# Antibody substitutions against the Drosophila Sin1 CRIM domain

The target was the CRIM domain of stress-activated MAP kinase-interacting protein 1 (Sin1) from Drosophila melanogaster. Its site spanned strands bearing basic and aromatic side chains, a short helix and an acidic loop.

Target sequence: QSQLTEQLAKSPKQAQNRFIEFARFDGTSQVGMQTKRINVFLNMLPEPDRNYPLKICVVATAKIQEVIGFVCYRTSLQYPDVPLKSLQHYALYMTEDNDDMEDFPPLDNREPCSKFGFSQLTLAER

Starting antibody Fv: VH: QVQLVESGGGVVQPGRSLRLSCAASGFTFSSNLMHWVRQAPGKGLEWVAVIAYDGSFDYSVDSVKGRFTISRDNSKNTLFLQMNSLRAEDTAVYYCAKHGVRGKYGDALDVWGQGTTVTVSS VL: QSVLTQPPSVSAAPGQKVTISCSGSSSNFEDESVSWYQQLPGTAPKLLIYDNNKRPSGIPDRFSGSKSGTSTTLGITGLQTGDEADYYCGTDPFSNDTWVFGGGTKLTVL

Folding the sequences together gives this model.
């Protein structure tokens, strides 16, 4: 884990990361803070990566907008060749079952992530 | 039909090795994390190891680290467990299990094989 | 070491309801997706409940799951003698791409 993490940290695309300001919402480095762990599926990825979630830990007070930014940050590190649009193009949605085709609205960007009980979400374009 | 079939179990002496196989069919094997889970006689389920869908990472329970190696051959739809330096406490039924996918069966082990029995005794 | 605690056994009469608890010891448990597995005598485990409260195809609705805080519950109504089995909860602790099971609960239908 440590050698892979070090190699990812040295990626040229990390030096140009436009989402770096959202790294402060990383819950894994926050001593004494309440955190929330979320599995986020990334709809912009190809198969099979689209079907395996990005697993994140964020500070519990982060708003959904800030979680989206943090997910984009983490996506840029793990998938540096995937082009990402600016933040406003994305929303977080409940991850739906294949047999339930009902559309649900995105989570409200202004709400803290701790308000919601979902552990599995999907990041998708609006 | 989705199916997992384990093989390679048997009776061996302590310190010897066995290699377990799990043949997968009925799904896109290369899209799923795969697990080994064991159950000693009269005991509960114990997770043993996991491997990523492309083999890029694997993890195992501390009691088998350095002795057991999980691997996969996606061209043959086969999962493996190489078990070295076997001990009496490794005696168990060994199951392979498929990790569920996005939006359905979530983060769960949704398909299990029938198990193969490993007995380590002198 | 299991981070998931289950009672070792429960019992109830046919037709009755039983609940089986599964408690996580860490603050991360309330964020984790819990699944339940049924193991009939002499058989492999079978997925019964996933994502805390969802049923896979073919599982009758008398099986239910719920989750609140650090505890989850499997509920079984209309108990049948064929429900006599061991029941396990499972999760990926801390979402670390690993796995853990509870110690298991033996259900006896009297």

Antibody residues carry the prefix HC or LC and are numbered sequentially along the heavy or light chain; unprefixed residues belong to the target. Initially, the HC lay against F41 and the stretch from P48 to Y52, while the LC met K36, R37, K55 and D97. All structures and binding effects described here, however plausible, were computed rather than measured. Each candidate was built on and compared with the reference, the best design up to that point.

## 1. HC Y53I + LC D51S

HC Y53, in CDR-H2, rested against P48 and Y52 and hydrogen-bonded to D49, while LC D51 only grazed S119. Predicted affinity decreased sharply, and the starting design remained the reference. The candidate could not be placed reliably on the target. Losing the tyrosine's ring and hydroxyl seemed the likelier cause, but neither substitution was tested alone.

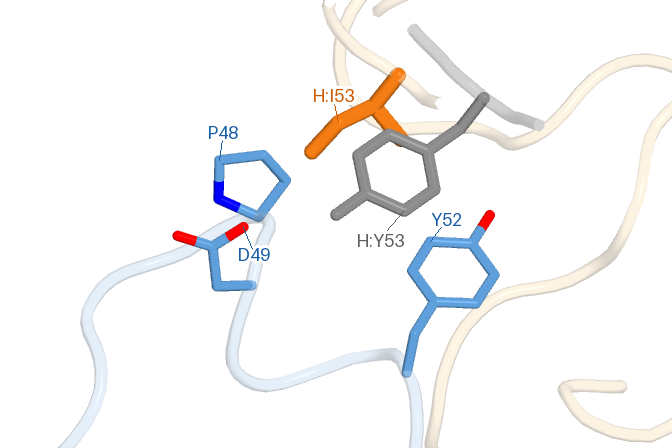
HC Y53I near P48, D49 and Y52, with the old side chain gray, the new one orange and target residues blue. Each close-up shows one of several predicted models, with close polar atoms joined by dashes; the text follows the consensus of the predictions, so the two can differ.

## 2. LC D31L + LC S33P

In CDR-L1, LC D31 formed a salt bridge with K36 and hydrogen-bonded to the R37 backbone; LC S33 brushed S119. This pair ranked far worse and was dropped. No dependable binding geometry emerged. Leucine cannot make the aspartate's polar bonds, and proline may have distorted the loop, so either could have been responsible.

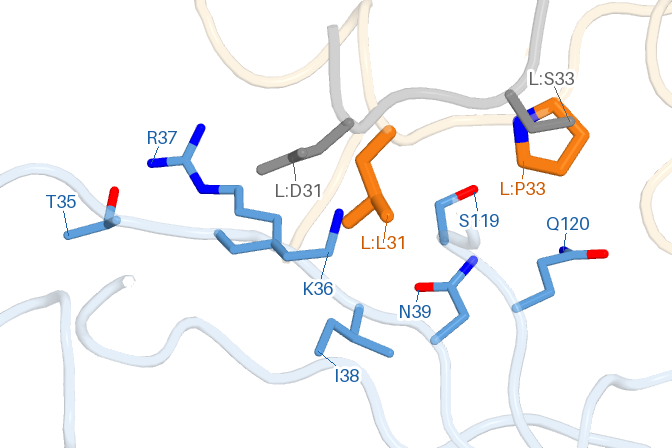
LC D31L + LC S33P beside the target's T35 to N39 stretch, S119 and Q120.

## 3. HC A52W

HC A52, in CDR-H2, had no consistent contact with the target. Tryptophan was predicted to be neutral, leaving the reference unchanged. The large ring found no lasting partner either. Nearby, the backbones of HC S31 and HC L33 gained hydrogen bonds to Y52, while LC D97 lost its bonds to Y52 and K55, changes that may have offset each other.

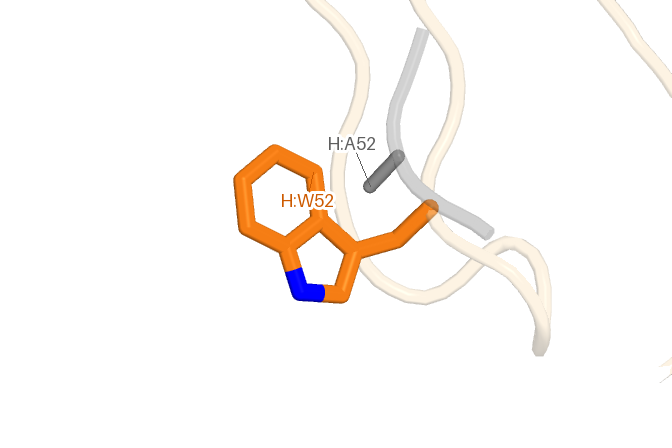
HC A52W, with no target residue near enough to be drawn.

## 4. HC G106F

HC G106, in CDR-H3, made only faint contact with Q120. Predicted affinity increased with phenylalanine, and this candidate became the reference. The ring settled against F41 and P53, the antibody shifted, and HC R102 gained a backbone-to-backbone hydrogen bond with N51. Phenylalanine probably covered a nonpolar patch that glycine, lacking a side chain, had left open.

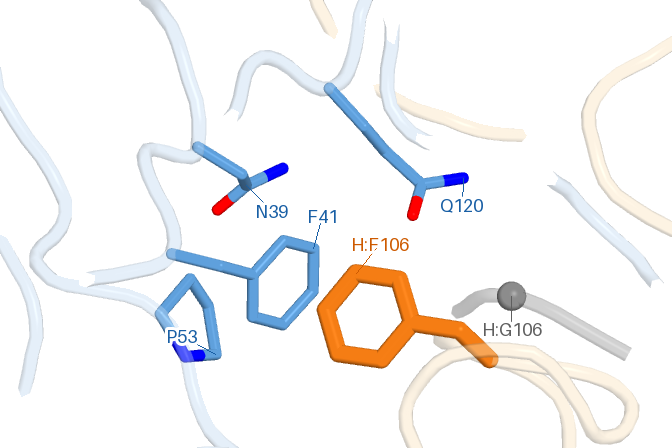
HC G106F among target N39, F41, P53 and Q120.

## 5. HC F106M

Methionine replaced the new phenylalanine lying on F41 and P53. The candidate ranked about the same, so HC F106 stayed. Methionine kept both partners and reached Y52 in a somewhat different pose. This suggested that the patch called for hydrophobic bulk, with no strict need for an aromatic ring.

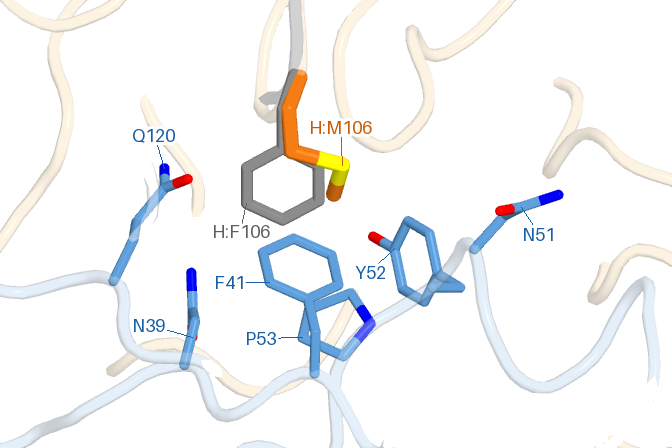
HC F106M with nearby target residues, including F41, Y52 and P53.

## 6. HC H99E + LC S95I

Neither HC H99 in CDR-H3 nor LC S95 in CDR-L3 engaged the target steadily. The predicted effect was negative, and the pair was discarded. Glutamate only skimmed Y52, and isoleucine found no partner. The contacts did not explain the decline; an unpaired charge at the base of CDR-H3 was one possibility, though the substitutions were not separated.

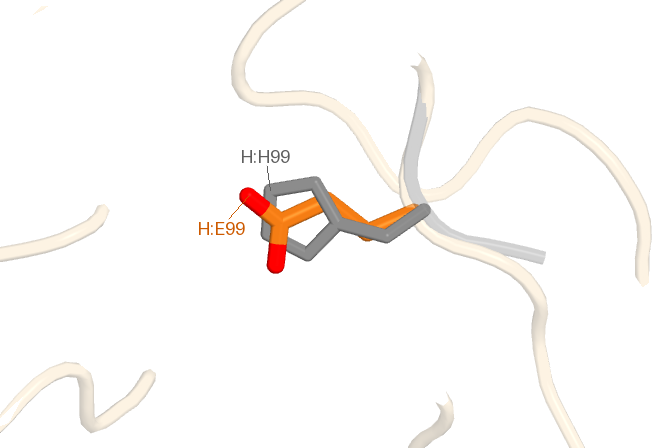
HC H99E, with no target residue within drawing range.

## 7. LC T98I

LC T98, in CDR-L3, lacked a regular target partner. Predicted affinity hardly moved, and the substitution was not kept. Isoleucine likewise stayed clear of the target, which probably explained the tolerance. Elsewhere, a hydrogen bond from LC D51 to S119 disappeared without evident cost.

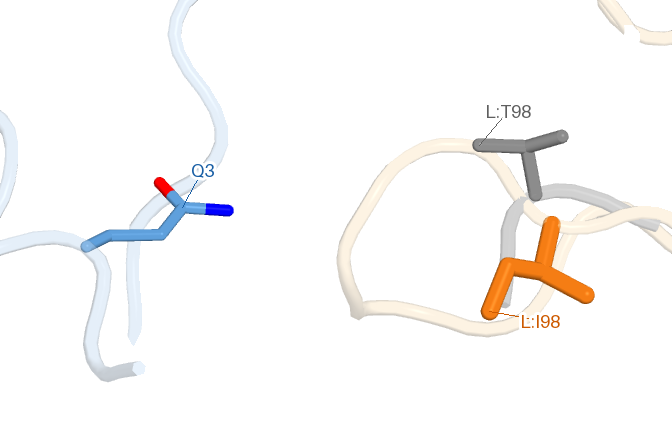
LC T98I in the vicinity of target Q3.

## 8. HC R102K

HC R102, in CDR-H3, lay along F41 and N51 and hydrogen-bonded to N43, T122 and the backbones of R50 and N51. By the model, the lysine variant was about as likely to bind, and the reference stood. Lysine retained the packing and the bonds to N43 and N51, and also reached T95. A long, positively charged side chain apparently sufficed without arginine's full bonding pattern.

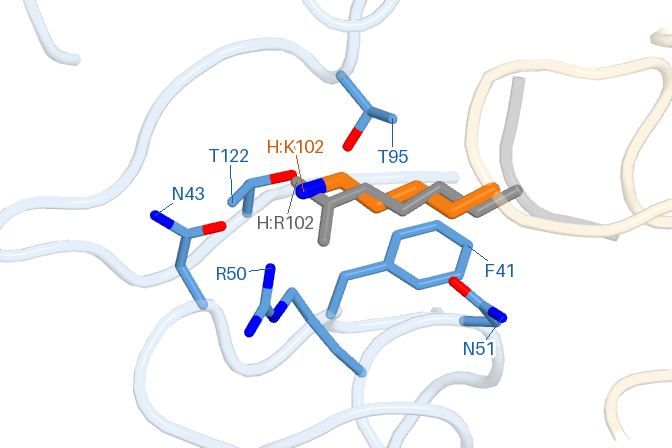
HC R102K surrounded by target F41, N43, R50, N51, T95 and T122.

## 9. LC N28Y

LC N28, in CDR-L1, sat against R37 and hydrogen-bonded to it. Tyrosine was predicted to be deleterious and was not adopted. The ring still leaned on R37, but the hydrogen bond was gone. The compact amide probably offered a bonding geometry that the longer tyrosine could not reproduce.

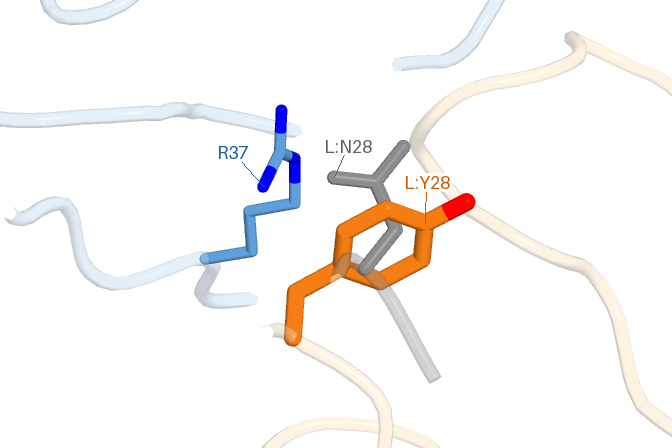
LC N28Y next to target R37.

## 10. LC D92L

LC D92, in CDR-L3, formed a salt bridge with K55. The predicted effect of leucine was neutral, so aspartate remained. Leucine scarcely reached K55, and S119 exchanged its hydrogen bond with LC D51 for one with LC S33. The salt bridge may have contributed little on balance, since pairing charges also strips them of favorable contact with water.

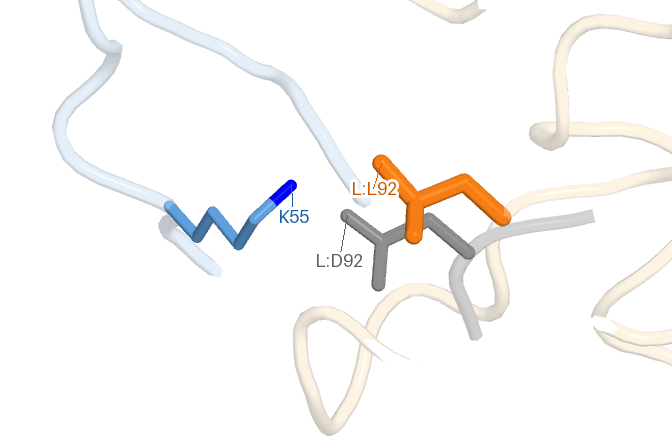
LC D92L next to target K55.

## 11. HC G103K

HC G103, in CDR-H3, lightly touched E96, D97 and N98 of the acidic loop. The candidate was much less likely to bind, by the model, and was set aside. Yet lysine lay along that loop, bonded to the N98 backbone and formed a salt bridge with D99. Meanwhile, LC Y50 lost its bond to D97 and LC D31 its packing against R37. The turn may have needed glycine's small size or backbone freedom more than a complementary charge.

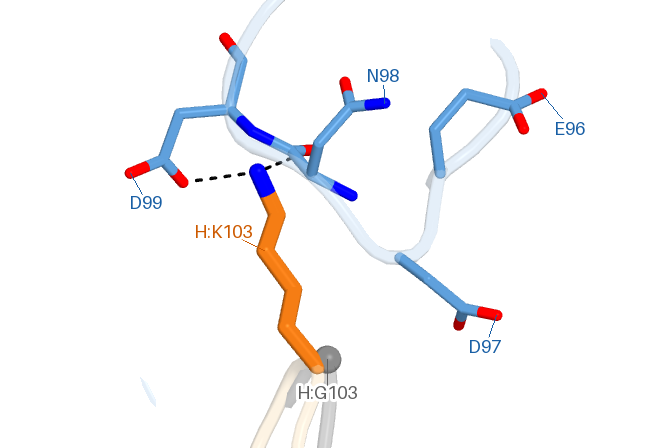
HC G103K against target E96, D97, N98 and D99.

## 12. LC K54E

LC K54, in CDR-L2, lay against D97 in a salt bridge. Reversing its charge probably decreased predicted affinity, and lysine was retained. Glutamate held no stable contact, the antibody moved, and the salt bridge between LC D31 and K36 was also lost. Repulsion from the acidic loop was a plausible cause.

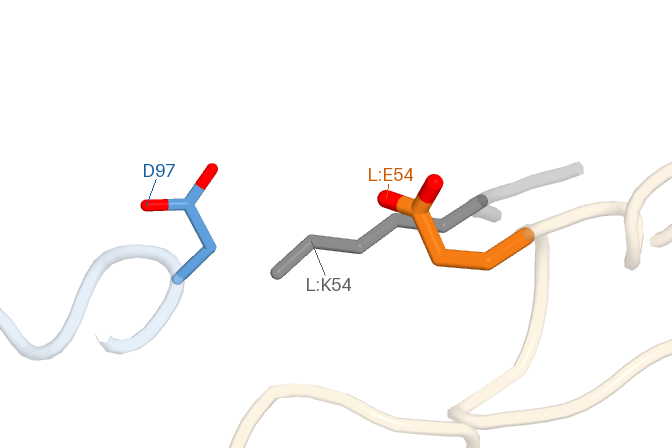
LC K54E opposite target D97.

## 13. LC N96V

LC N96, in CDR-L3, made marginal contact with Q1. Valine ranked level with the reference and was not carried forward. It had no persistent partner, suggesting that little was at stake at this peripheral position.

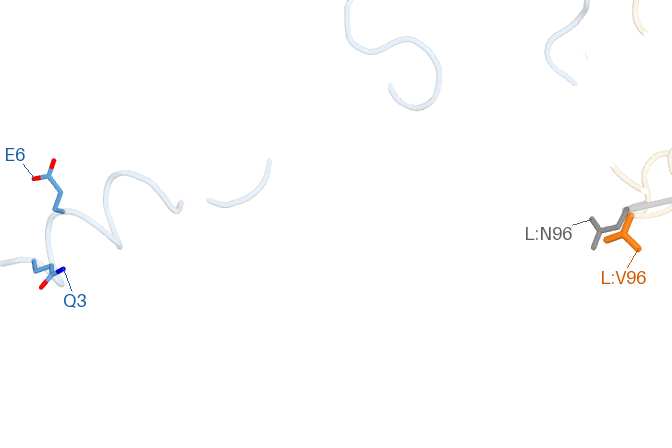
LC N96V near target Q3 and E6.

## 14. HC S31I

HC S31, in CDR-H1, hydrogen-bonded to Y52 through its backbone. The predicted effect was probably negative, so serine stayed. Isoleucine preserved that bond and added packing against P48, leaving no clear explanation in the contacts. A branched nonpolar side chain may have suited this loop less well.

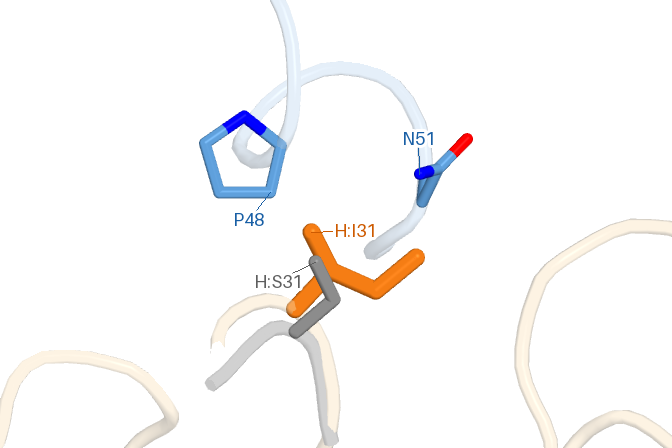
HC S31I beside target P48 and N51.

## 15. LC F94W

LC F94, in CDR-L3, nestled against R37, I38 and K55. Tryptophan left predicted affinity essentially unchanged, and the reference held. The larger ring extended to N39 and I56, but phenylalanine had presumably covered the useful part of this surface already.

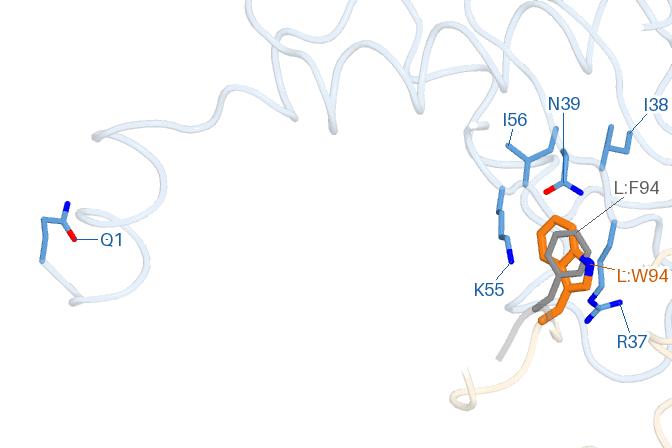
LC F94W with target Q1, R37, I38, N39, K55 and I56.

## 16. HC L33N + HC A52W

HC L33, in CDR-H1, touched Y52 and bonded to it through its own backbone, whereas HC A52 still lacked a partner. Together the substitutions ranked better, and both entered the reference. Asparagine kept leucine's contacts, and tryptophan made no steady ones. Around them, the HC H99 backbone gained a bond to Y52, the HC S31 backbone switched from Y52 to N51, and HC Y53 closed against D49.

The pair may have seated the HC loops more favorably. HC A52W had been neutral in candidate 3, but that was on an earlier reference and HC L33N was never tried alone, so the gain could not be assigned to either.

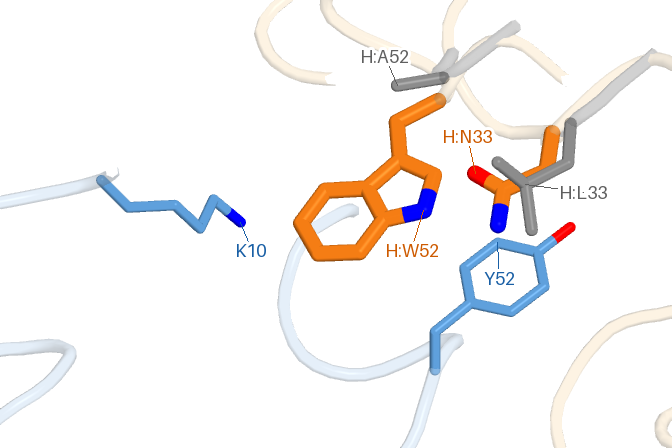
HC L33N + HC A52W with target K10 and Y52.

## 17. HC R102K

In the updated reference, HC R102 lay against F41, N51 and T95, hydrogen-bonded to T122 and shared a backbone bond with N51. Lysine was predicted to be slightly beneficial and was carried forward. It preserved the packing and backbone bond, and rested against T122 without a hydrogen bond. Given the neutral result in candidate 8, the two residues seemed nearly interchangeable, with lysine perhaps fitting the altered surroundings a little better.

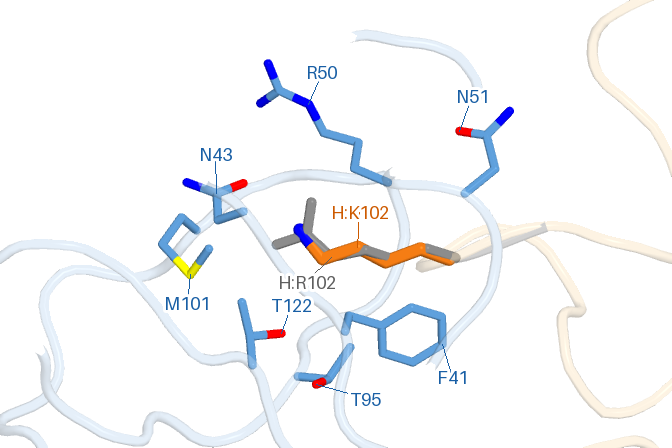
HC R102K amid target residues including F41, N51, T95, M101 and T122.

## 18. HC K102T + HC G103K

HC K102 contacted F41, N51, T95 and T122, while HC G103 shared a backbone hydrogen bond with N98. Predicted affinity decreased steeply, and the reference was kept. Threonine had no sustained contact, and the new lysine took over F41 and T95 while touching D97. The antibody shifted, and HC Y53 lost its packing against D49 and Y52. Losing glycine probably hurt, as in candidate 11, although shortening its neighbor could also have contributed.

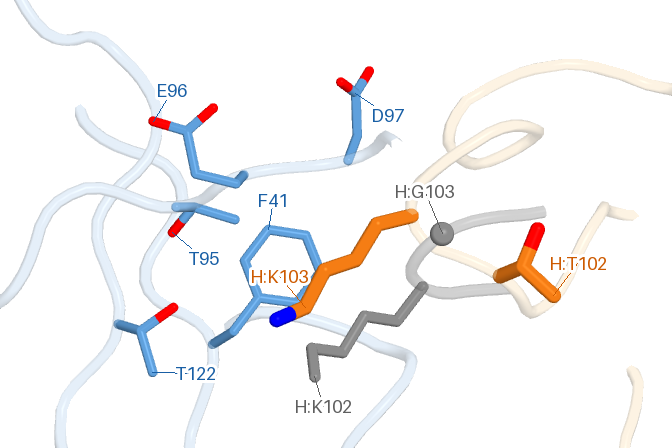
HC K102T + HC G103K near target F41, T95, E96, D97 and T122, with the old binder laid onto the new pose.

## The final design and what the predictions favored

Candidate 17 was the best overall, combining HC L33N + HC A52W + HC R102K + HC G106F with an unchanged LC. It ranked far better than the start, and its interface was predicted with confidence. In this complex, HC W52 also reached Q3.

Final sequence: VH: QVQLVESGGGVVQPGRSLRLSCAASGFTFSSNNMHWVRQAPGKGLEWVAVIWYDGSFDYSVDSVKGRFTISRDNSKNTLFLQMNSLRAEDTAVYYCAKHGVKGKYFDALDVWGQGTTVTVSS VL: QSVLTQPPSVSAAPGQKVTISCSGSSSNFEDESVSWYQQLPGTAPKLLIYDNNKRPSGIPDRFSGSKSGTSTTLGITGLQTGDEADYYCGTDPFSNDTWVFGGGTKLTVL

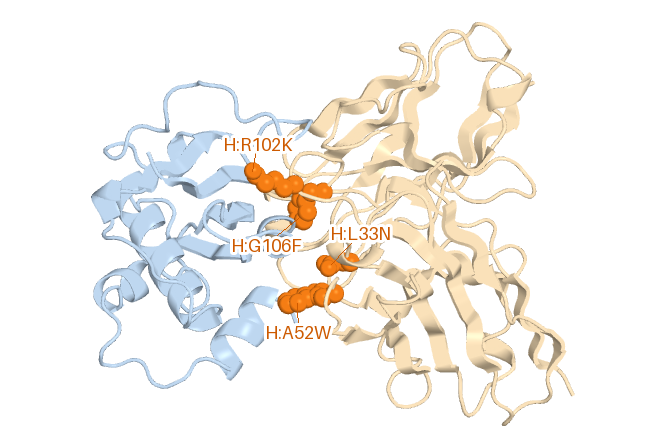
The whole final complex, with the target pale blue, the antibody pale orange and side chains that differ from the start as orange spheres.

The predictions favored an HC fitted closely around F41, N51, Y52 and P53. That meant a sizable hydrophobic residue at HC 106, either phenylalanine or methionine, a long basic residue at HC 102, and glycine at HC 103 beside the acidic loop. Asparagine at HC 33 and tryptophan at HC 52 were favored together. HC Y53 supplied a ring for P48 and Y52 and a hydrogen bond for D49, although its contribution was never isolated.

On the LC, the predictions favored small polar partners for K36 and R37, namely LC N28 and, less certainly, LC D31, and probably a positive charge at LC 54 facing D97. Either phenylalanine or tryptophan served at LC 94, while LC 92, 96 and 98 tolerated the nonpolar residues tried.

The changes to avoid, by the model, were lysine at HC 103, a bulky ring at LC 28, and probably an acid at LC 54 or isoleucine at HC 31. The paired substitutions that removed HC Y53, LC D31 or HC H99 were also disfavored. Overall, the predictions favored covering the F41 and P53 patch while preserving the CDR-H3 glycine and the polar contacts around R37.